The target is the carrier domain of the nonribosomal peptide synthetase GliP from Aspergillus fumigatus.

Target sequence: TEREQVIAECMYTALGLDLPSASASKDFNFFAMGGNSLAALRFTSLCRERGILLTTRDLYLHPTVRGILPYARDLA

Starting minibinder: MSSLEEMIEFAKKAVEEGNVRNALLAVFGFNKAFKLDRKNKKALAVAFYLLDQLKEKFGVTLEELEAFEDSEIGQQIAQLKSPKDILEFLQENQ

In silico complex, binder last:
Amino acid sequence: TEREQVIAECMYTALGLDLPSASASKDFNFFAMGGNSLAALRFTSLCRERGILLTTRDLYLHPTVRGILPYARDLA
Amino acid sequence: MSSLEEMIEFAKKAVEEGNVRNALLAVFGFNKAFKLDRKNKKALAVAFYLLDQLKEKFGVTLEELEAFEDSEIGQQIAQLKSPKDILEFLQENQ
């Protein structure tokens, strides 16, 4: 979905990775791909810029796009 | 006591004392420990705890964290090669 795509973009940007072509997995683990606590904070800041509220705890507990999606809130 | 356990005591003391600089040293130390061993879930968990304390209790912003990461000290931490080296660095630079 569009929200899933935005979250995935935020994760890749926070990790300093180029978005892969159409094969990006919504199930990759943020921390297995190089994420750490600072990258998690970058992720939540990037999400906020796109109008999505998530916390670093949300990402720690649910480190995939599919896993974190239910916790995303609109900032409005 | 292992090097990681001593790092945890360093971090606990920094938070208890309100020592923001030492808490910054600790969070980046644990981030380095996790980078060296991605199976080290304890290092990841402690780094998240420290980041939460820095942000919520001590008011440290993302910009300030990134500035510390880019600093000479932050770059020196990024070069360390083991939890033992990290612990020694923290102790020498507190």
């Amino acid at each position: 979905t569009e929200r899933e795509q935005v979250i995935a973009e935020c994760m890749y940007t926070a990790l300093g990775l180029d978005l892969p072509s159409a094969s990006a997995s919504k199930d990759f683990n943020f921390f297995a791909m190089g994420g750490n606590s600072l990258a998690a904070l970058r992720f939540t800041s990037l999400c906020r810029e796109r109008g999505i509220l998530l916390t670093t705890r949300d990402l720690y507990l649910h480190p995939t796009v599919r896993g974190i999606l239910p916790y995303a809130r609109d900032l409005a | 006591m292992s090097s990681l356990e001593e790092m945890i005591e360093f971090a606990k003391k920094a938070v208890e004392e309100g020592n923001v600089r030492n808490a910054l040293l600790a969070v980046f130390g644990f981030n380095k420990a996790f980078k060296l061993d991605r199976k080290n879930k304890k290092a990841l968990a402690v780094a998240f705890y420290l980041l939460d304390q820095l942000k919520e209790k001590f008011g440290v912003t993302l910009e300030e964290l990134e500035a510390f990461e880019d600093s000479e000290i932050g770059q020196q931490i990024a070069q360390l090669k083991s939890p033992k080296d990290i612990l020694e660095f923290l102790q020498e630079n507190q």

All structures and outcomes described here are computed predictions, and none has been measured.

## Trial 1: E69K

There is reason to expect that E69K leaves binding neither stronger nor weaker. In helix 4 of the binder, Glu69 forms a salt bridge with the target's Arg42. Lysine puts a like charge near that arginine, but rests against target Leu38, as binder Glu66 now does too. The added packing may offset the less favorable charge. The starting design remains the baseline.

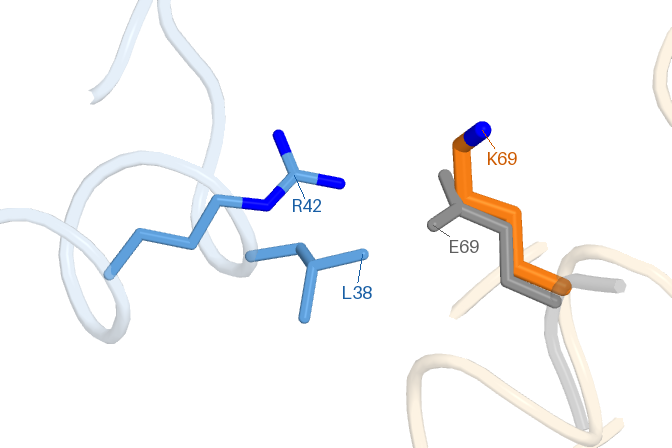
E69K beside target Leu38 and Arg42, with the old side chain gray, the new one orange and the target's residues blue. Throughout, dashed lines are the polar contacts of just the one model drawn; a bond that most other predictions lack is treated as absent in the text.

## Trial 2: A47G

The bottom line on A47G is that predicted binding is essentially unaffected. Ala47, in helix 3, only grazes the target's Ser37, and glycine does the same, while binder Lys55 picks up target Leu41. The alanine methyl group appears to contribute little, and the baseline keeps Ala47.

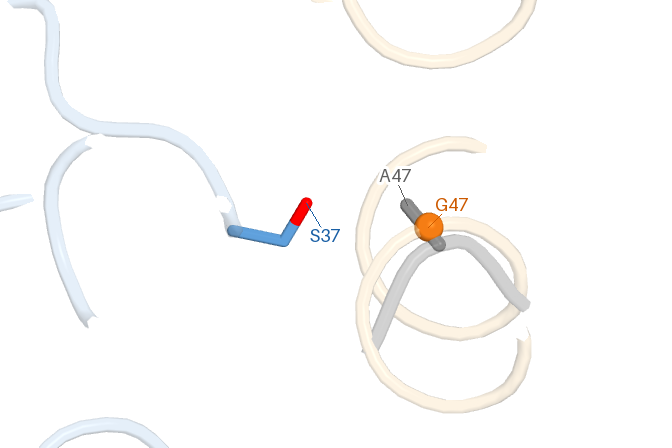
A47G and target Ser37.

## Trial 3: A47S

Set against the baseline, the A47S variant is predicted to bind more tightly. Serine turns the glancing contact with target Ser37 into a hydrogen bond, although binder Leu51 loses touch with target Leu41. The likely benefit is that it supplies a partner for the target's hydroxyl with very little extra bulk. A47S joins the baseline.

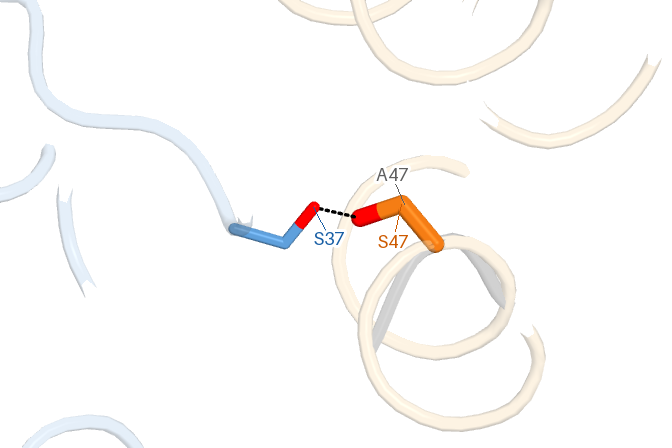
A47S and target Ser37.

## Trial 4: E66W

E66W can be expected to make binding much weaker. Glu66, in helix 4, forms a salt bridge with target Arg42, whereas tryptophan only lies against it. Binder Leu62 also loses its contact with the arginine. Leu51 gains packing on target Leu38 and Leu41, but this apparently cannot replace the charge pairing and the lost leucine contact. Glu66 stays.

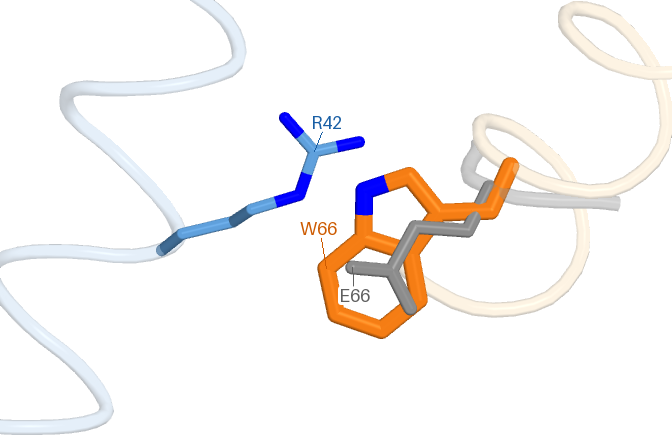
E66W and target Arg42.

## Trial 5: A45L

For A45L, the predicted result is binding much as before. Ala45, in helix 3, hardly reaches the target's Tyr60. Leucine is long enough to pack against it, and neighboring Leu44 adds a contact with target Asn36. More contact does not always mean a better design, and the substitution is not kept.

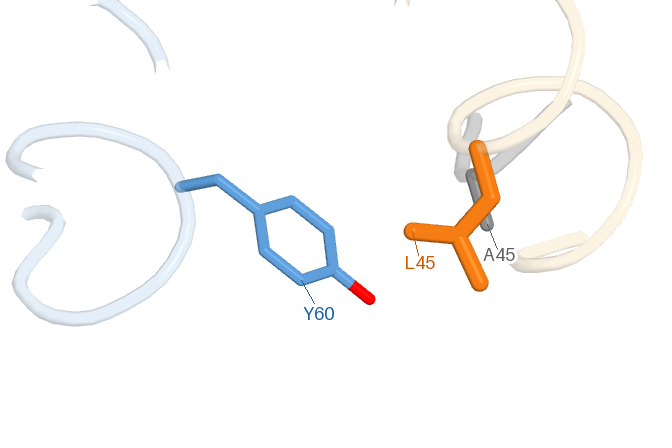
A45L and target Tyr60.

## Trial 6: R38N

The R38N variant and the baseline are predicted to bind about equally. Binder Arg38 lies in a loop. It donates hydrogen bonds to the target backbone in the starting design, but in this baseline only brushes target Phe31 and Ala32. Asparagine keeps just the faint contact with Ala32, so little seems to be lost. Arg38 is retained.

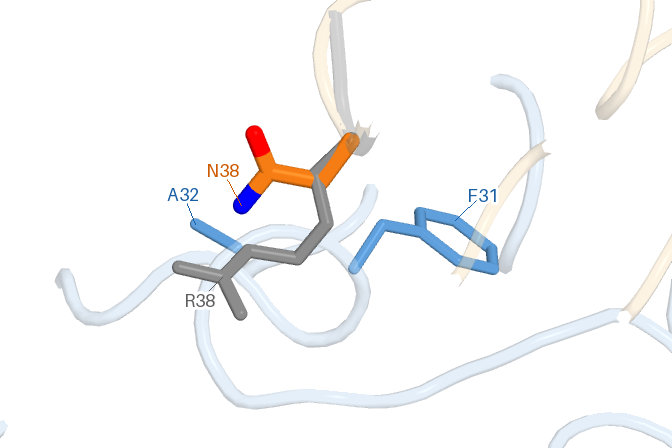
R38N near target Phe31 and Ala32.

## Trial 7: F28Y

There are grounds to expect much weaker binding from F28Y. Phe28, in helix 2, packs against target Leu38. Tyrosine does too, and binder Leu51 gains a contact there, so the contacts do not explain the loss. One possibility is that the added hydroxyl sheds water without finding a polar partner. The baseline keeps Phe28.

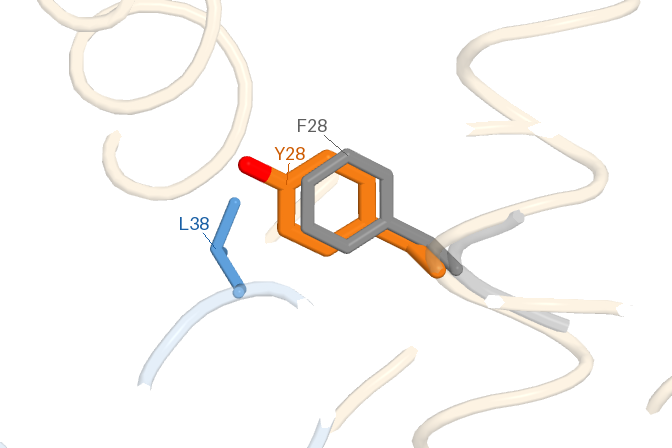
F28Y and target Leu38.

## Trial 8: L44S

The upshot of L44S is far poorer predicted binding. From helix 3, Leu44 fits against the target's aromatic Phe31 and Tyr60. Serine loses Phe31 and scarcely reaches Tyr60. A short polar side chain probably leaves these rings without the hydrophobic cover that leucine provides. Leu44 stays.

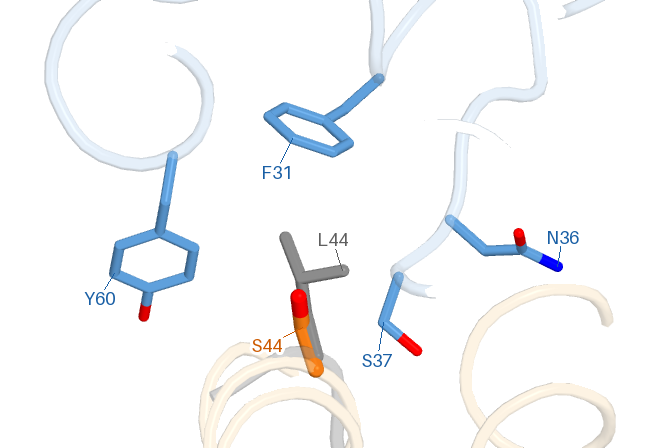
L44S with target Phe31, Asn36, Ser37 and Tyr60.

## Trial 9: L62Y

Compared with the baseline, the L62Y variant is predicted to bind far more weakly. Leu62, in helix 4, sits against target Leu41 and Arg42. Tyrosine keeps both, reaches target Leu38 and hydrogen-bonds to Arg42, while binder Lys55 gains Leu41. These gains do not account for the outcome, though the large, rigid ring may fit poorly in a space suited to leucine. The substitution is dropped.

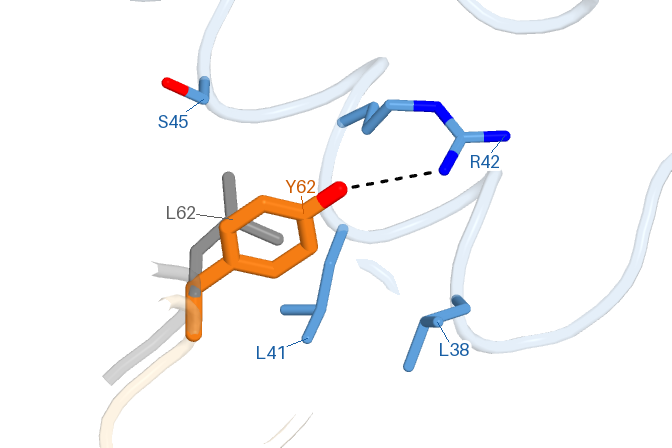
L62Y with target Leu38, Leu41, Arg42 and Ser45.

## Trial 10: Q53F

Q53F is expected to make binding neither stronger nor weaker. Position 53 is in helix 3, but neither glutamine nor phenylalanine makes lasting contact with the target. Elsewhere, binder Leu44 meets target Asn36 and binder Lys55 meets target Leu41, without evident benefit. The baseline is unchanged.

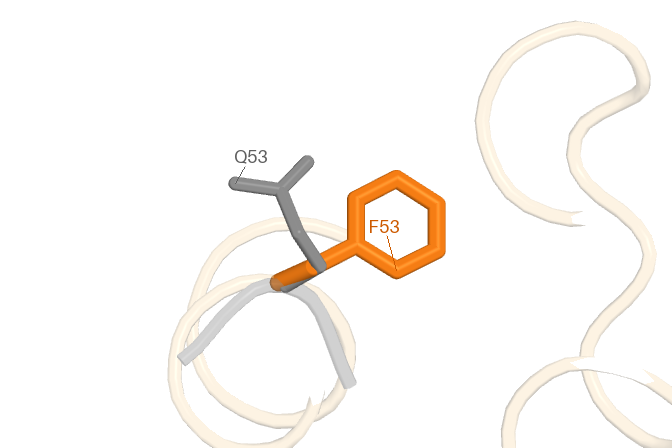
Q53F, with no target residue close enough to be drawn.

## Trial 11: F34L

For F34L, the prediction comes down to poorer binding. Phe34, in helix 2, packs against the target's Phe31. Leucine touches target Asn36 instead, and binder Leu51 regains target Leu41. Trading contact between aromatic rings for contact with a polar residue plausibly explains the decline. Phe34 is retained.

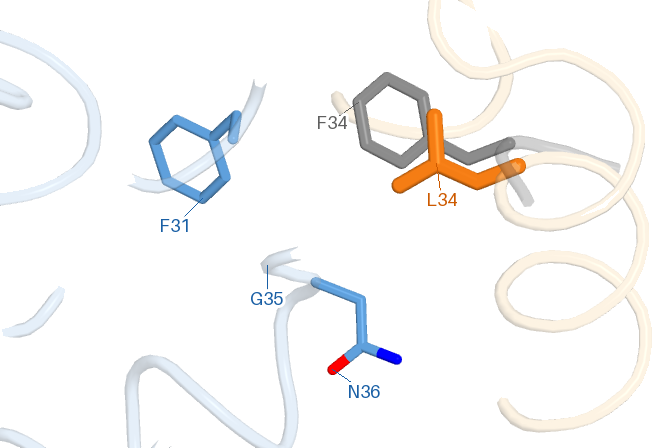
F34L with target Phe31, Gly35 and Asn36.

## Trial 12: S47I

Next to the baseline, the S47I variant is predicted to bind much more weakly. Isoleucine cannot make the hydrogen bond from Ser47 to target Ser37. The variant has no reliable modelled pose, so its contacts are unknown. Since alanine and glycine are tolerated here, crowding by the branched side chain may matter beyond the lost bond. Ser47 stays.

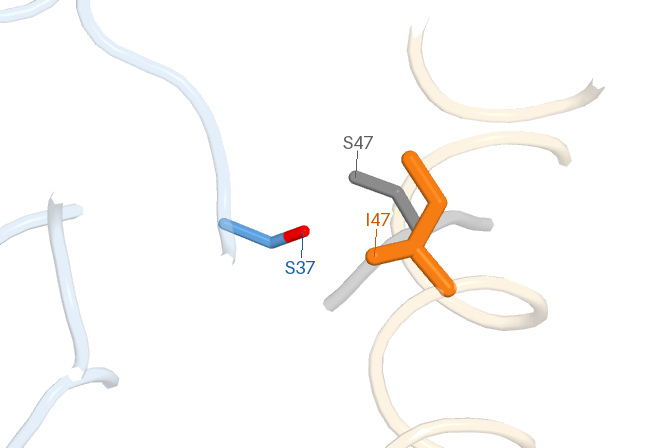
S47I and target Ser37.

## Trial 13: V27F

There is reason to expect that V27F strengthens binding. Val27, in helix 2, makes only marginal contact with target Ser37, while phenylalanine packs against both Ser37 and Leu38. Binder Leu51 also gains target Leu41 and Thr56, and binder Lys55 gains Leu41. The ring seems to fill space that valine leaves open, and may help seat helix 3. V27F joins A47S in the baseline.

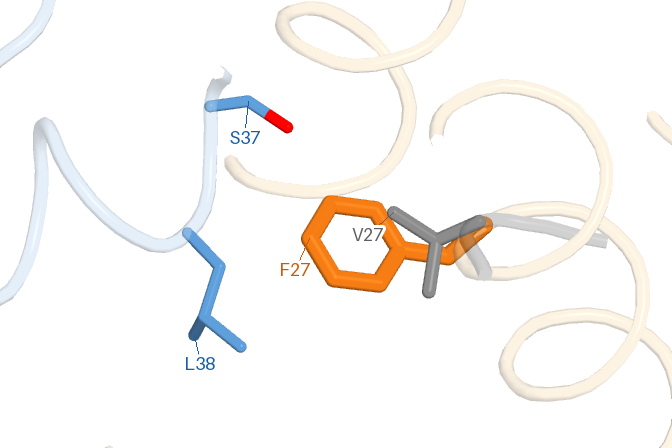
V27F with target Ser37 and Leu38.

## Trial 14: L44F

The net result of L44F is poorer predicted binding. Phenylalanine touches the same target residues as leucine, Phe31 and Tyr60, so the contacts alone give no explanation. Together with L44S, this suggests that the position needs both hydrophobicity and a shape close to leucine's. The baseline keeps Leu44.

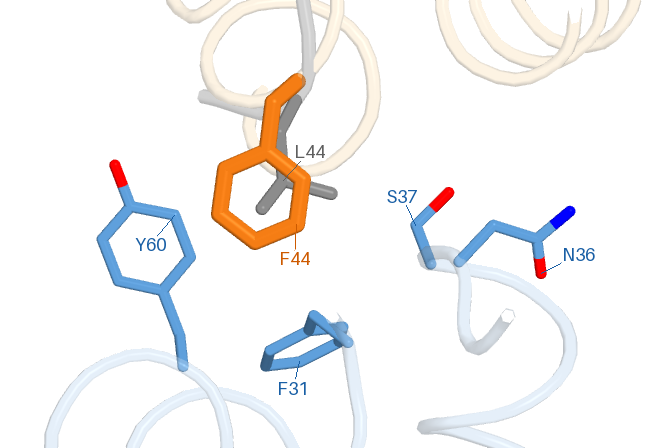
L44F with target Phe31, Asn36, Ser37 and Tyr60.

## Trial 15: R38M

Between the R38M variant and the baseline, predicted binding is about the same. Binder Arg38 now hydrogen-bonds to the backbone of target Phe31 and rests on Gly34. Methionine exchanges these for packing against target Ala32. With asparagine also tolerated, the arginine's contacts appear dispensable. The substitution is not carried forward.

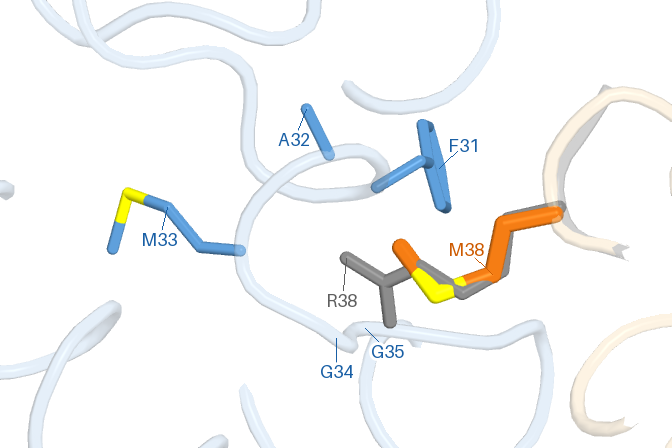
R38M beside the target segment from Phe31 to Gly35.

## Trial 16: L62D

L62D can be expected to weaken binding greatly. Aspartate still touches target Leu41, but loses Arg42 and forms no salt bridge with it. Binder Leu51 comes away from target Ser37 and Leu41, while binder Asn31 shifts from target Asn36 to Leu38 and the Ser37 backbone. As with tyrosine, the likely problem is a poor match to a site suited to a medium-sized nonpolar side chain. Leu62 stays.

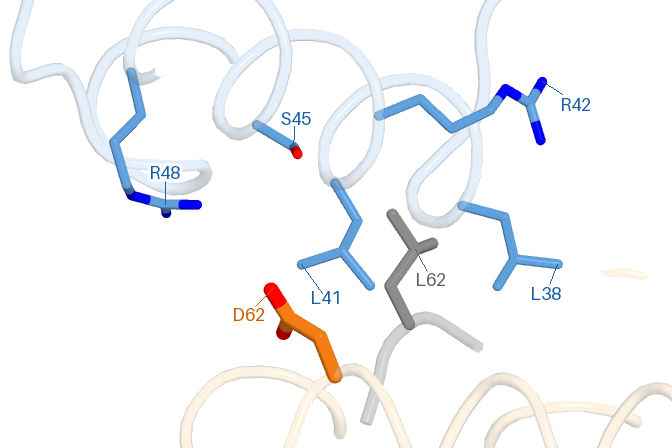
L62D with target Leu38, Leu41, Arg42, Ser45 and Arg48.

## What the target wants from a binder

The best design carries A47S and V27F. It is predicted to bind far better than the starting design, and its interface is modelled with confidence.

Final minibinder: MSSLEEMIEFAKKAVEEGNVRNALLAFFGFNKAFKLDRKNKKALAVSFYLLDQLKEKFGVTLEELEAFEDSEIGQQIAQLKSPKDILEFLQENQ

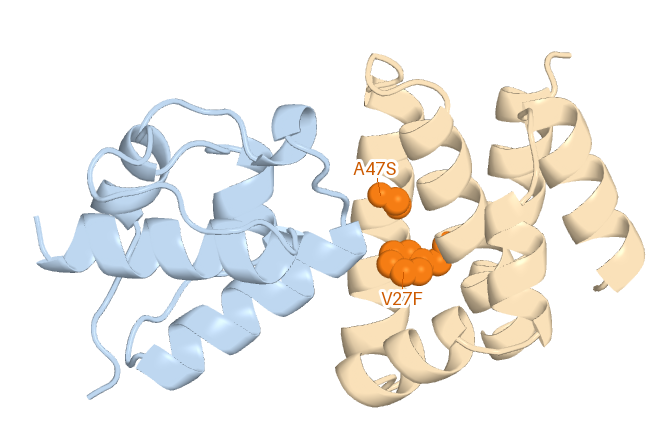
The final complex, with the target pale blue, the binder pale orange and the side chains that differ from the start as orange spheres.

The predictions favor well-fitted nonpolar side chains over the target's hydrophobic surface. Binder Phe27 and Phe28 cover target Leu38, Phe34 meets target Phe31, Leu44 spans target Phe31 and Tyr60, and Leu62 lies on target Leu41 and Arg42. Binder Phe48, Leu51 and Leu65 add to this packing, although no trial tests them.

At the target's polar residues, the predictions favor a small hydrogen-bonding side chain at binder position 47, facing Ser37, and glutamate at position 66, paired with Arg42. Binder Asn31, also untested, hydrogen-bonds to Ser37 as well. Binder positions 38, 45, 53 and 69 tolerate the substitutions tried without gaining from them.

The changes to avoid, by these predictions, are a hydroxyl on Phe28, leucine in place of Phe34, a branched hydrophobic residue at 47, tryptophan in place of Glu66, and small polar or aromatic replacements for Leu44 and Leu62. Added bulk is favored at position 27, where it appears to fill a gap, but not where leucine already fits.